Student: What are we starting from, and how does it sit?

Tutor: A 122-residue nanobody is directed at a flavoprotein domain-containing protein from the insect group Neoptera. Every structure and outcome here is a computed prediction, with no laboratory measurement behind it.

Student: The target sequence is: MPHVLIACSASVAAIKIPDIISQLVQKNICATLVVTEASKHFLDVDKIRNDFKIDVYTDQNEWDAWKTRGDPVLHIELSKKADLLVLAPLSANTMAKVSTGICDNLLTCIVRAWNVSKPVLFCPSMNTQMWNHPVTKDQVDKLASWGYYLIPPIVKTLMCGDHGIGAMAEVETIVNQILEKLNN

The starting nanobody is: QVQLQESGGGSVQPGGSLTLSCAASGYTEGIIRSGWFRQAPGKENEGVAAIRRASGSATYADSVKGRFTISRDNAKDTVYLRMNSLKPEDTAIYYCASIAMSPSGRDATSYWGQGTQVTVSS

This is the structural model for those sequences.
């Protein structure tokens, strides 16, 4: 059975993560969710665990798991277990960390330990000014040079009234790309 | 591949202070997290504090919050635990531990010191 690891960083687009999980579960795909501490402002971690019966991991869960000699290292176990990694939403801050190899939280450690022979999809989500910043293209190109697959952001009218490119791709687009990469 | 050496343990009266040090040697560039654990007589091993090497972000057990501070000096590959306002219930063997990534980055292993005794008694 295919196993997808969803790694969620802080963006309003994180409210769409339950929809992605629902569609994967409906297709008999195993999902595990990893969230940054900041993304918890947009997600009810306990509700997701209960509604979908999936594992959800936070930085605190990594701390709690390390009690004695011989305990498994969580980010290694998660990276080995999954067939595909989806970075969604991928915030500007987290994209910068990933592109430089920083592993300072559970999410970034998973990416750093990820076997490059397995697919990584990344779904940027940031405001239009951040998306248009020259460093963003450099970071996207670097991730692509590692063989990671960009799911491009889209144009939407944001809660603040701004209209422009930067919103995370539609749930259906992300799910279809996950299915395509799993069949390869 | 990583060796950890604790120091700074000893006996102190209630309300006193101690600072523990943990010097790492060997393949120290792979270390991503370090922490302190303790085991009191007849009790299970307990996580006391941990620190992420890159960010310096620290986490503490509830029983030590506000009294203990973990810090690191990455240039010396050393982690410290400053323990203030010590209580008799802090009496334990304190162990330094680190998580290090393999050179490939695909595996990680924990490494542990031999422990240092802290005794708090009047």
């Amino acid at each position: 059975m295919p196993h997808v690891l969803i790694a969620c960083s802080a963006s309003v687009a994180a409210i769409k993560i339950p929809d992605i999980i629902s569609q994967l579960v409906q297709k008999n795909i195993c999902a595990t969710l990893v969230v940054t501490e900041a993304s918890k402002h947009f997600l009810d971690v306990d509700k997701i665990r209960n509604d979908f019966k999936i594992d959800v991991y936070t930085d605190q869960n990594e701390w709690d798991a390390w009690k004695t000699r011989g305990d498994p290292v969580l980010h290694i176990e998660l990276s080995k277990k999954a067939d595909l990694l989806v970075l969604a939403p991928l915030s500007a801050n987290t994209m910068a960390k990933v592109s430089t190899g920083i592993c300072d939280n559970l999410l970034t450690c998973i990416v750093r330990a990820w076997n490059v022979s397995k697919p990584v999809l990344f779904c940027p989500s940031m405001n239009t000014q951040m998306w248009n910043h020259p460093v963003t293209k450099d970071q996207v190109d670097k991730l692509a040079s590692w063989g990671y697959y960009l799911i491009p952001p889209i144009v939407k009218t944001l809660m603040c009234g701004d209209h422009g490119i930067g919103a995370m791709a539609e749930v259906e687009t992300i799910v279809n790309q996950i299915l395509e990469k799993l069949n390869n | 591949q990583v060796q950890l050496q604790e120091s700074g343990g000893g006996s102190v009266q209630p309300g006193g202070s101690l600072t523990l040090s943990c010097a790492a040697s060997g393949y120290t560039e792979g270390i991503i997290r370090s922490g302190w654990f303790r085991q009191a007589p007849g009790k299970e091993n307990e996580g006391v504090a941990a620190i992420r090497r890159a960010s310096g972000s620290a986490t503490y057990a509830d029983s030590v919050k506000g009294r203990f501070t973990i810090s690191r000096d990455n240039a010396k590959d050393t982690v410290y635990l400053r323990m203030n306002s010590l209580k008799p219930e802090d009496t334990a063997i304190y162990y330094c531990a680190s998580i290090a990534m393999s050179p490939s980055g695909r595996d990680a292993t924990s490494y542990w010191g031999q422990g240092t005794q802290v005794t708090v008694s009047s």

Which parts meet?

Tutor: Numbering runs sequentially along each chain, without an antibody scheme. The binder's framework and CDR loops gather around target Trp63 and Trp66. Binder Arg33 and Arg52 form salt bridges with target Glu62, while CDR3 reaches across target Val73, His75 and Ile76 to Lys80. Each trial alters the best design so far, called the template.

Student: Binder Ser34, in CDR1, grazes target Trp66. Does p.Ser34Met help, hurt or do nothing?

Tutor: It is predicted to hurt. No reliable binding arrangement emerges, and so faint an original contact doesn't explain why.

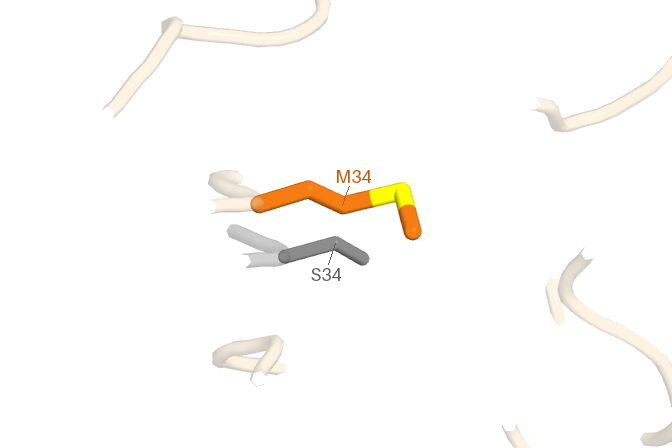
The p.Ser34Met site, with no target residue near enough to draw; close-ups show old side chains gray, new ones orange and target residues blue. Dashes in these pictures mark polar contacts in a single prediction; the text goes by what most predictions agree on, which may be fewer bonds.

Student: Next come p.Ser34Gly, p.Arg52Lys and p.Ser98Ala together. Both serines brush target Trp66. Arg52, in CDR2, pairs with target Glu62, rests on Asp104 and Asn105, and hydrogen-bonds to the Asp104 backbone. Is the binder likely to get stickier?

Tutor: No, likely less sticky, and its placement becomes uncertain. Lysine keeps the charge but lacks arginine's flat end, which may matter, though the three changes can't be separated.

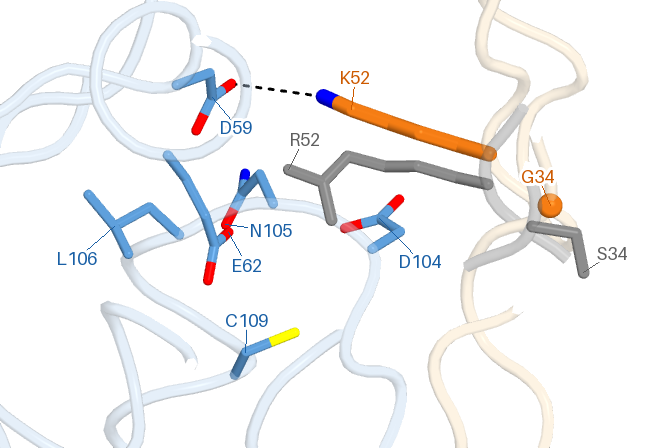
The p.Arg52Lys and p.Ser34Gly changes, with target residues including Glu62, Asp104 and Asn105.

Student: Take p.Arg52Leu, p.Ser55Asn and p.Ala108Val. Arg52 has those same contacts, Ser55 skims target Asp104, and Ala108 lies against target Val73 and Ile76. Is this variant worse than the template?

Tutor: Yes, it is predicted to be worse, with no dependable pose. Leucine's side chain cannot hydrogen-bond, and valine might crowd alanine's spot, but neither is tested alone.

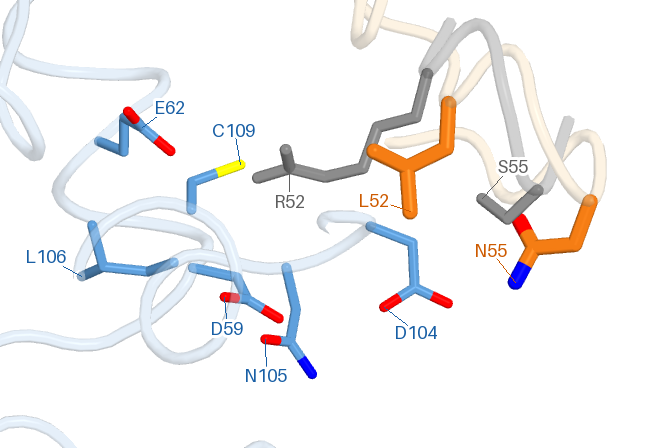
The p.Arg52Leu and p.Ser55Asn changes, with target residues including Glu62 and Asp104.

Student: What outcome is expected from p.Glu29Ser, p.Arg52Trp and p.Thr109Asn? Of the three old residues, only Arg52 steadily touches the target, at Glu62, Asp104 and Asn105.

Tutor: Probably greatly improved binding, so this becomes the template. Trp52 keeps the backbone hydrogen bond and covers target Cys103, Asp104, Asn105 and Cys109. Both salt bridges to target Glu62 go, including binder Arg33's. Ser29 and Asn109 make no lasting contact. The broad ring is a plausible cause, though this trial doesn't isolate it.

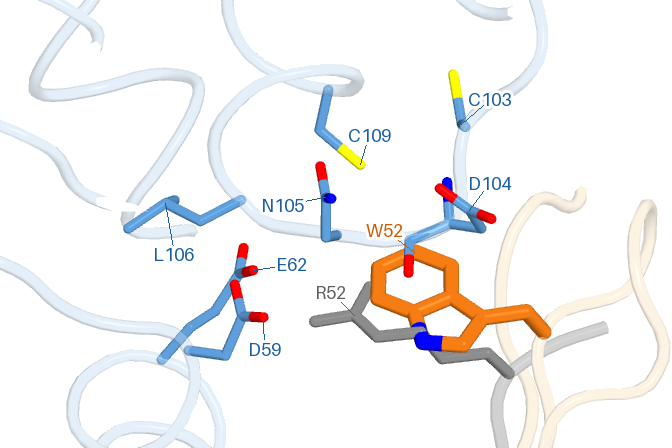
The p.Arg52Trp change, with target residues including Cys103, Asp104, Asn105 and Cys109.

Student: Binder Ile99, in CDR3, nestles against target Trp66 and Val73. If the template acquires p.Ile99Glu, which way would binding move?

Tutor: Sharply downward, most likely. The binder finds no convincing pose, presumably because a charged carboxylate is costly to bury against those nonpolar side chains.

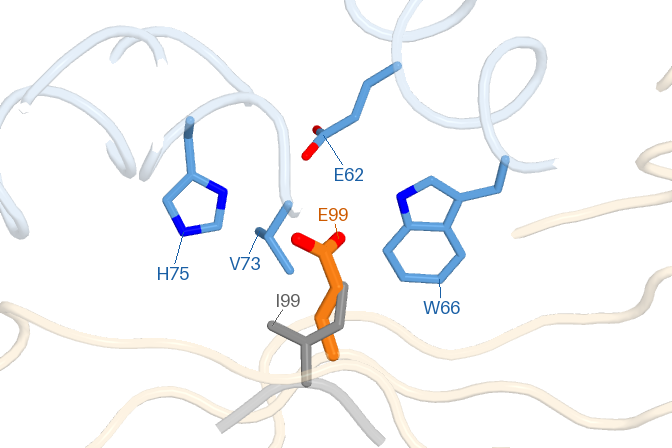
The p.Ile99Glu change, with target Glu62, Trp66, Val73 and His75.

Student: Would p.Arg106Ser, p.Asp107Glu and p.Asn109Ile disrupt binding? In this CDR3 stretch, Arg106 lightly touches target Ile76, Lys80, Ala113 and Asn115, Asp107 forms a salt bridge with Lys80, and Asn109 has no steady partner.

Tutor: Yes, predicted binding is badly disrupted. Ser106 and Glu107 only graze target Ile76, Ile109 has no partner, and binder Arg33 leaves target Trp66. The salt bridge disappears although the charge remains, so aspartate's shorter reach may matter, but the blame could be shared.

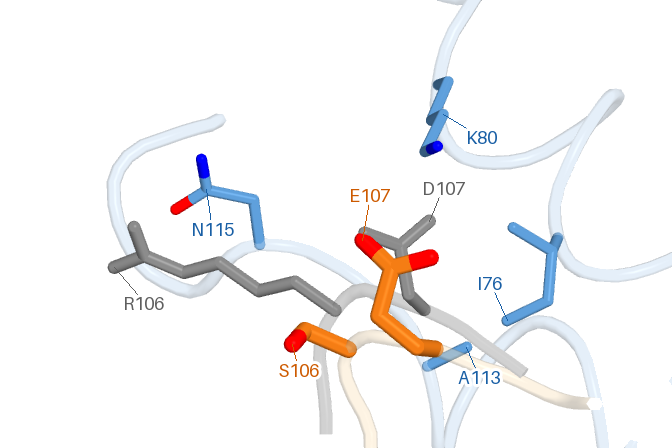
The p.Arg106Ser and p.Asp107Glu changes, with target Ile76, Lys80, Ala113 and Asn115.

Student: Binder Ile32, in CDR1, rests on target Cys103 in this template. How would you rate p.Ile32Thr?

Tutor: It hurts considerably in the prediction. Thr32 hardly reaches that cysteine, binder Trp52 loses it too, and contacts around target Trp63 and Trp66 reshuffle. A smaller, more polar residue seems to support this patch less well.

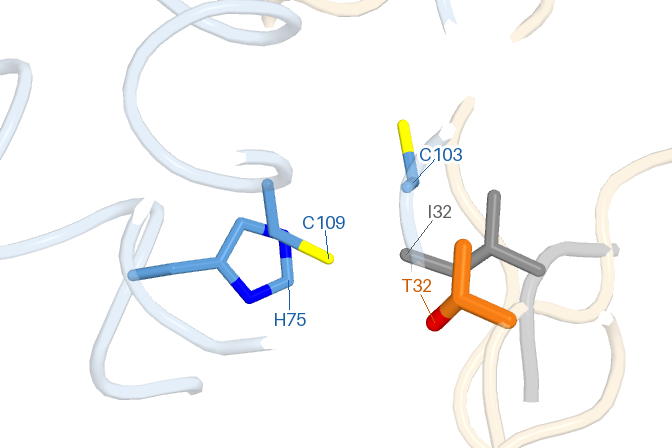
The p.Ile32Thr change, with target His75, Cys103 and Cys109.

Student: Binder Ser55, in CDR2, just brushes target Asp104. Is p.Ser55Glu likely to make the binder stickier?

Tutor: No, likely far less sticky. Glu55 gains a salt bridge with target Lys97 but sits near the negative Asp104. Binder Trp52 loses its backbone hydrogen bond and its contact with target Cys103. Repulsion may be unsettling the loop, outweighing the new pairing.

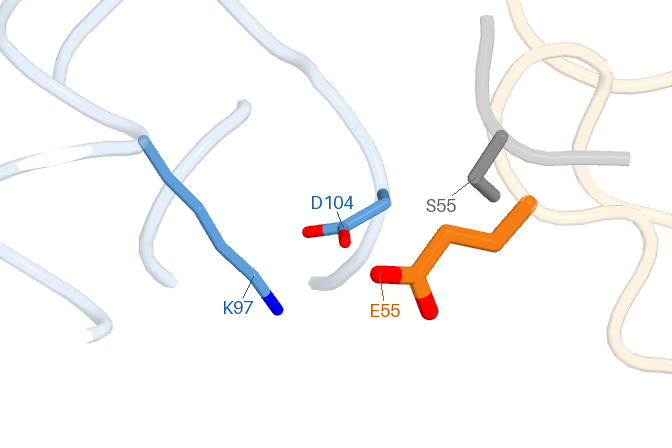
The p.Ser55Glu change, with target Lys97 and Asp104.

Student: Binder Arg106 still has only glancing contacts with target Ile76, Lys80, Ala113 and Asn115. Does the p.Arg106Gln variant bind worse than the template?

Tutor: No, it is predicted to bind better, and it becomes the template. Gln106 settles against target Asn115. A neutral amide may suit that polar neighbour while removing a positive charge near target Lys80.

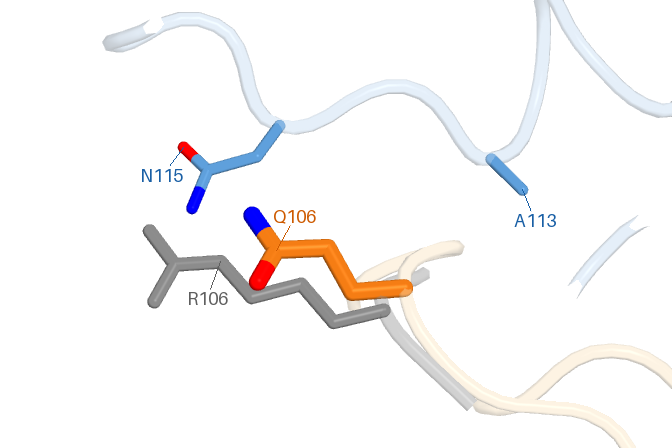
The p.Arg106Gln change, with target Ala113 and Asn115.

Student: Binder Ala50, in CDR2, sits against target Trp63. What is the expected result of p.Ala50Gly?

Tutor: Probably much diminished binding. Gly50 scarcely meets that ring. Binder Arg33 and Trp52 shift toward target Glu62, the former leaving Trp66 and the latter losing Cys103 and its backbone hydrogen bond. Alanine's methyl group appears to help seat the surface.

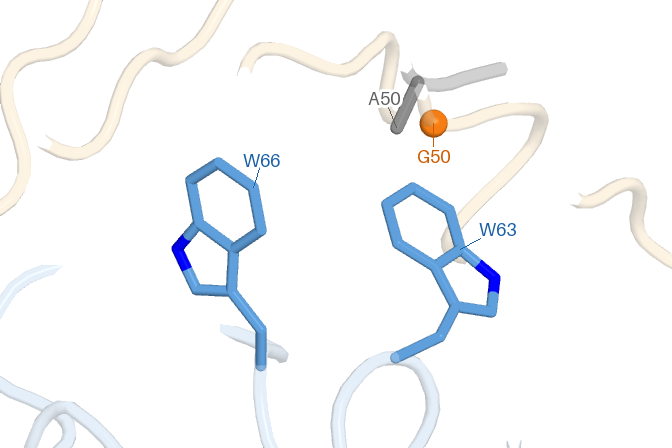
The p.Ala50Gly change, with target Trp63 and Trp66.

Student: Binder Gly35 makes marginal contact with target Trp66. Supposing the template takes p.Gly35Asn, where would binding go?

Tutor: Steeply downward, most likely. Asn35 does press against target Trp66, but binder Arg33 loses that ring and pairs with target Glu62, and binder Ser110 loses its hydrogen bond to Trp66. Glycine probably leaves room that the ring needs.

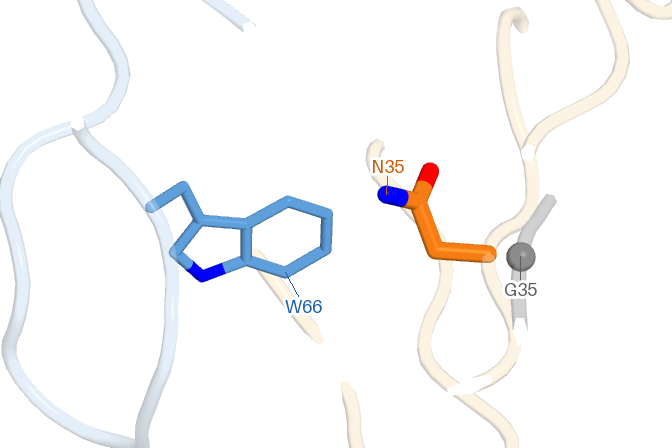
The p.Gly35Asn change, with target Trp66.

Student: Binder Gly105, in CDR3, skims target Arg112 and Ala113. Would p.Gly105Ser disrupt binding?

Tutor: Yes, severely, according to the prediction. Ser105 touches and hydrogen-bonds to target Arg112, so the contacts don't explain the loss. Perhaps the loop needs a backbone bend that glycine adopts more easily.

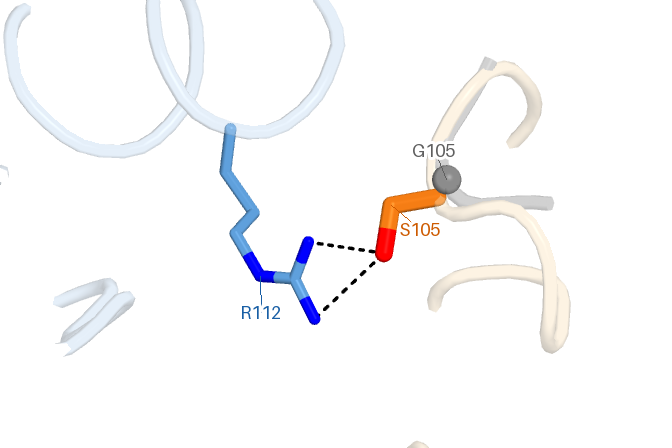
The p.Gly105Ser change, with target Arg112.

Student: Back to binder Ala50, against target Trp63. Is p.Ala50Lys helpful, harmful or neutral?

Tutor: It is predicted to be very harmful. Lys50 lies along target Trp63 and Trp66 and hydrogen-bonds to both backbones, yet binder Ser110 loses its bond to Trp66 and binder Trp112 leaves target Lys67. With the glycine result, this suggests a space sized for a small side chain.

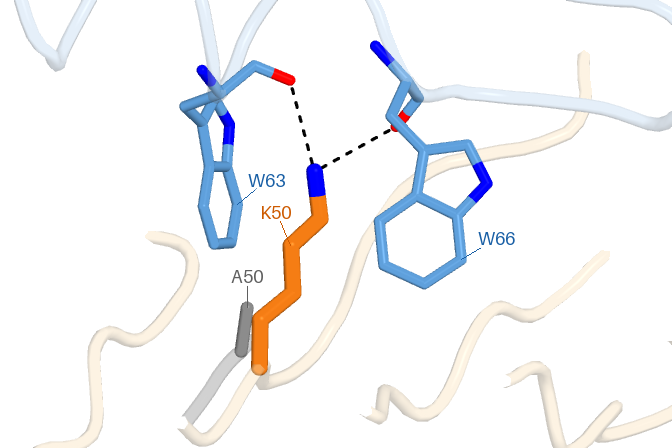
The p.Ala50Lys change, with target Trp63 and Trp66.

Student: Binder Ser34 still only grazes target Trp66. Is p.Ser34Phe likely to add stickiness?

Tutor: Yes, the binder is likely stickier, and this becomes the template. Phe34 also just grazes that tryptophan, so contacts don't account for the gain. It might brace the binder's own structure, but methionine fared worse on the starting design, so nonpolar bulk alone is no explanation.

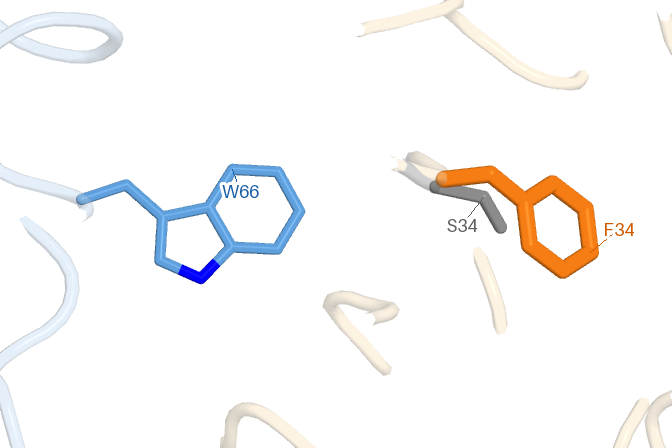
The p.Ser34Phe change, with target Trp66.

Student: Consider p.Thr59Tyr, p.Gly105Tyr and p.Asp107Leu. Thr59 leans on target Trp63, Gly105 is near target Arg112 and Ala113, and Asp107 pairs with target Lys80. Is this a weaker binder than the template?

Tutor: Yes, it is predicted to be much weaker, with no trustworthy pose. Leucine cannot make the salt bridge, and either tyrosine could crowd its site. Their separate effects are unknown.

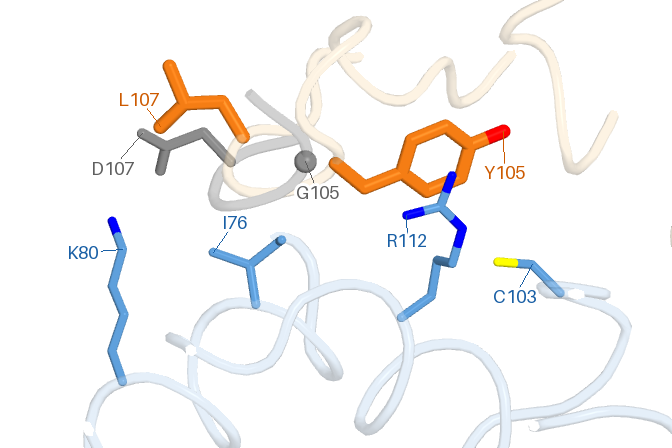
The p.Gly105Tyr and p.Asp107Leu changes, with target Ile76, Lys80, Cys103 and Arg112.

Student: What should we expect from p.Ile32Thr, p.Phe34Ser and p.Asn109His? Ile32 rests on target Cys103, while Phe34 and Asn109 lightly touch target Trp66 and Val73, respectively.

Tutor: Probably a large drop in binding. Thr32 and Ser34 keep similar contacts, His109 has no steady one, and binder Met101 loses target His75. Undoing the favourable phenylalanine plausibly contributes, alongside the threonine.

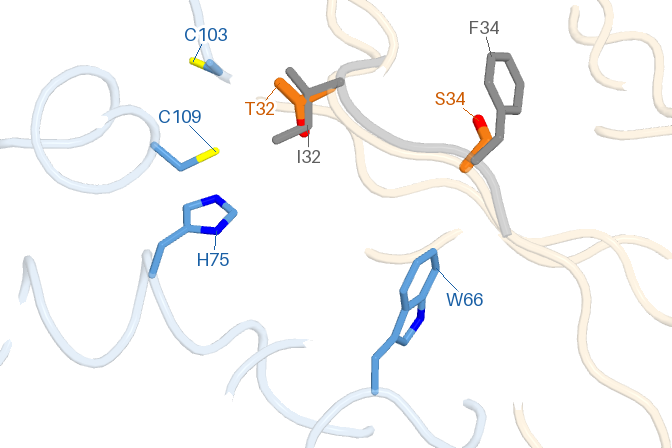
The p.Ile32Thr and p.Phe34Ser changes, with target Trp66, His75, Cys103 and Cys109.

Student: Binder Trp52 covers target Cys103, Asp104, Asn105 and Cys109 and bonds to the Asp104 backbone. With p.Trp52Arg, which direction would binding take?

Tutor: Far downward, most likely, and the pose is no longer well defined. This reversal isolates position 52, supporting the inference that the broad ring suits this patch better than a positive charge does.

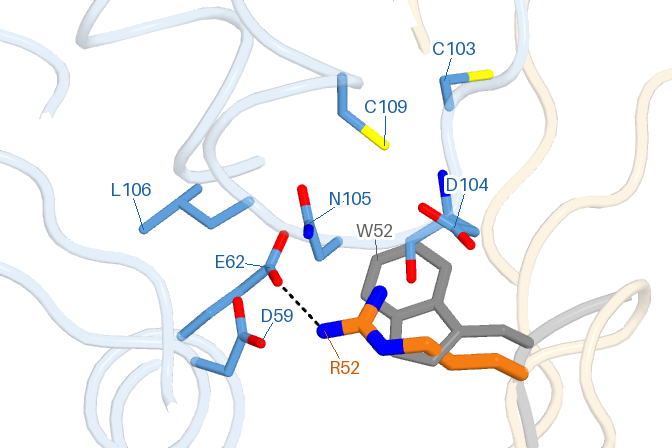
The p.Trp52Arg change, with target residues including Glu62, Cys103, Asp104 and Cys109.

Student: Binder Ile32 lies against target Cys103. Would p.Ile32Thr alone disrupt the present template's binding?

Tutor: Yes, predicted binding suffers, though less than when this change was made alone before. Thr32 keeps the cysteine contact, but binder Met101 loses target His75. Isoleucine may help hold neighbouring residues in position.

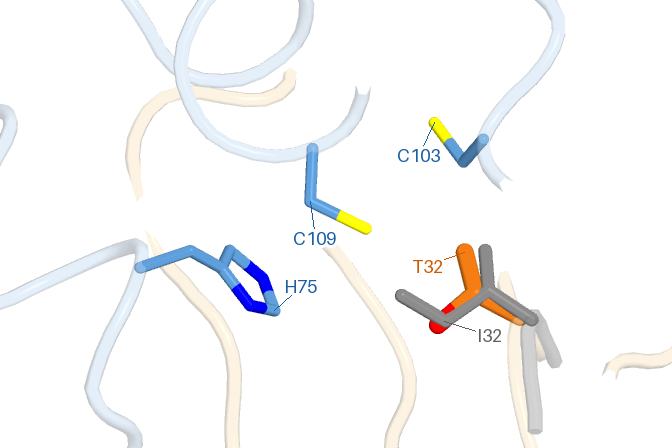
The p.Ile32Thr change, with target His75, Cys103 and Cys109.

Student: Which design comes out best overall?

Tutor: The one carrying p.Glu29Ser, p.Ser34Phe, p.Arg52Trp, p.Arg106Gln and p.Thr109Asn. It is predicted to bind far better than the start, with a confidently modelled interface.

Its sequence is: QVQLQESGGGSVQPGGSLTLSCAASGYTSGIIRFGWFRQAPGKENEGVAAIWRASGSATYADSVKGRFTISRDNAKDTVYLRMNSLKPEDTAIYYCASIAMSPSGQDANSYWGQGTQVTVSS

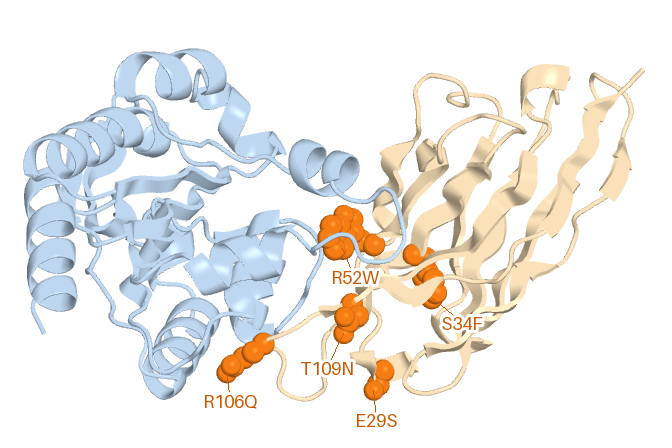
The whole final complex, with the target pale blue, the binder pale orange and side chains that differ from the start as orange spheres.

Student: So what does this target want from a binder?

Tutor: The predictions favour tryptophan at binder position 52, spanning target Cys103 to Asn105 and Cys109, with Ile32 alongside. Around target Trp63 and Trp66, they favour a small Ala50, room at Gly35 and nonpolar Ile99. Binder Phe37, Asn45 and Trp112 also hold the target loop from Trp66 to Arg69, though they are never varied. Phe34 helps for unclear reasons.

In CDR3, they favour Gly105 and a neutral Gln106 beside target Asn115. Asp107 opposite target Lys80 looks worth keeping, although it is only changed in combinations.

They disfavour charge at binder position 99, a negative residue beside target Asp104, threonine at 32, and bigger side chains at 35, 50 and 105. Several variants gain a hydrogen bond or salt bridge and still lose predicted binding, so a new contact has to be weighed against what it may displace.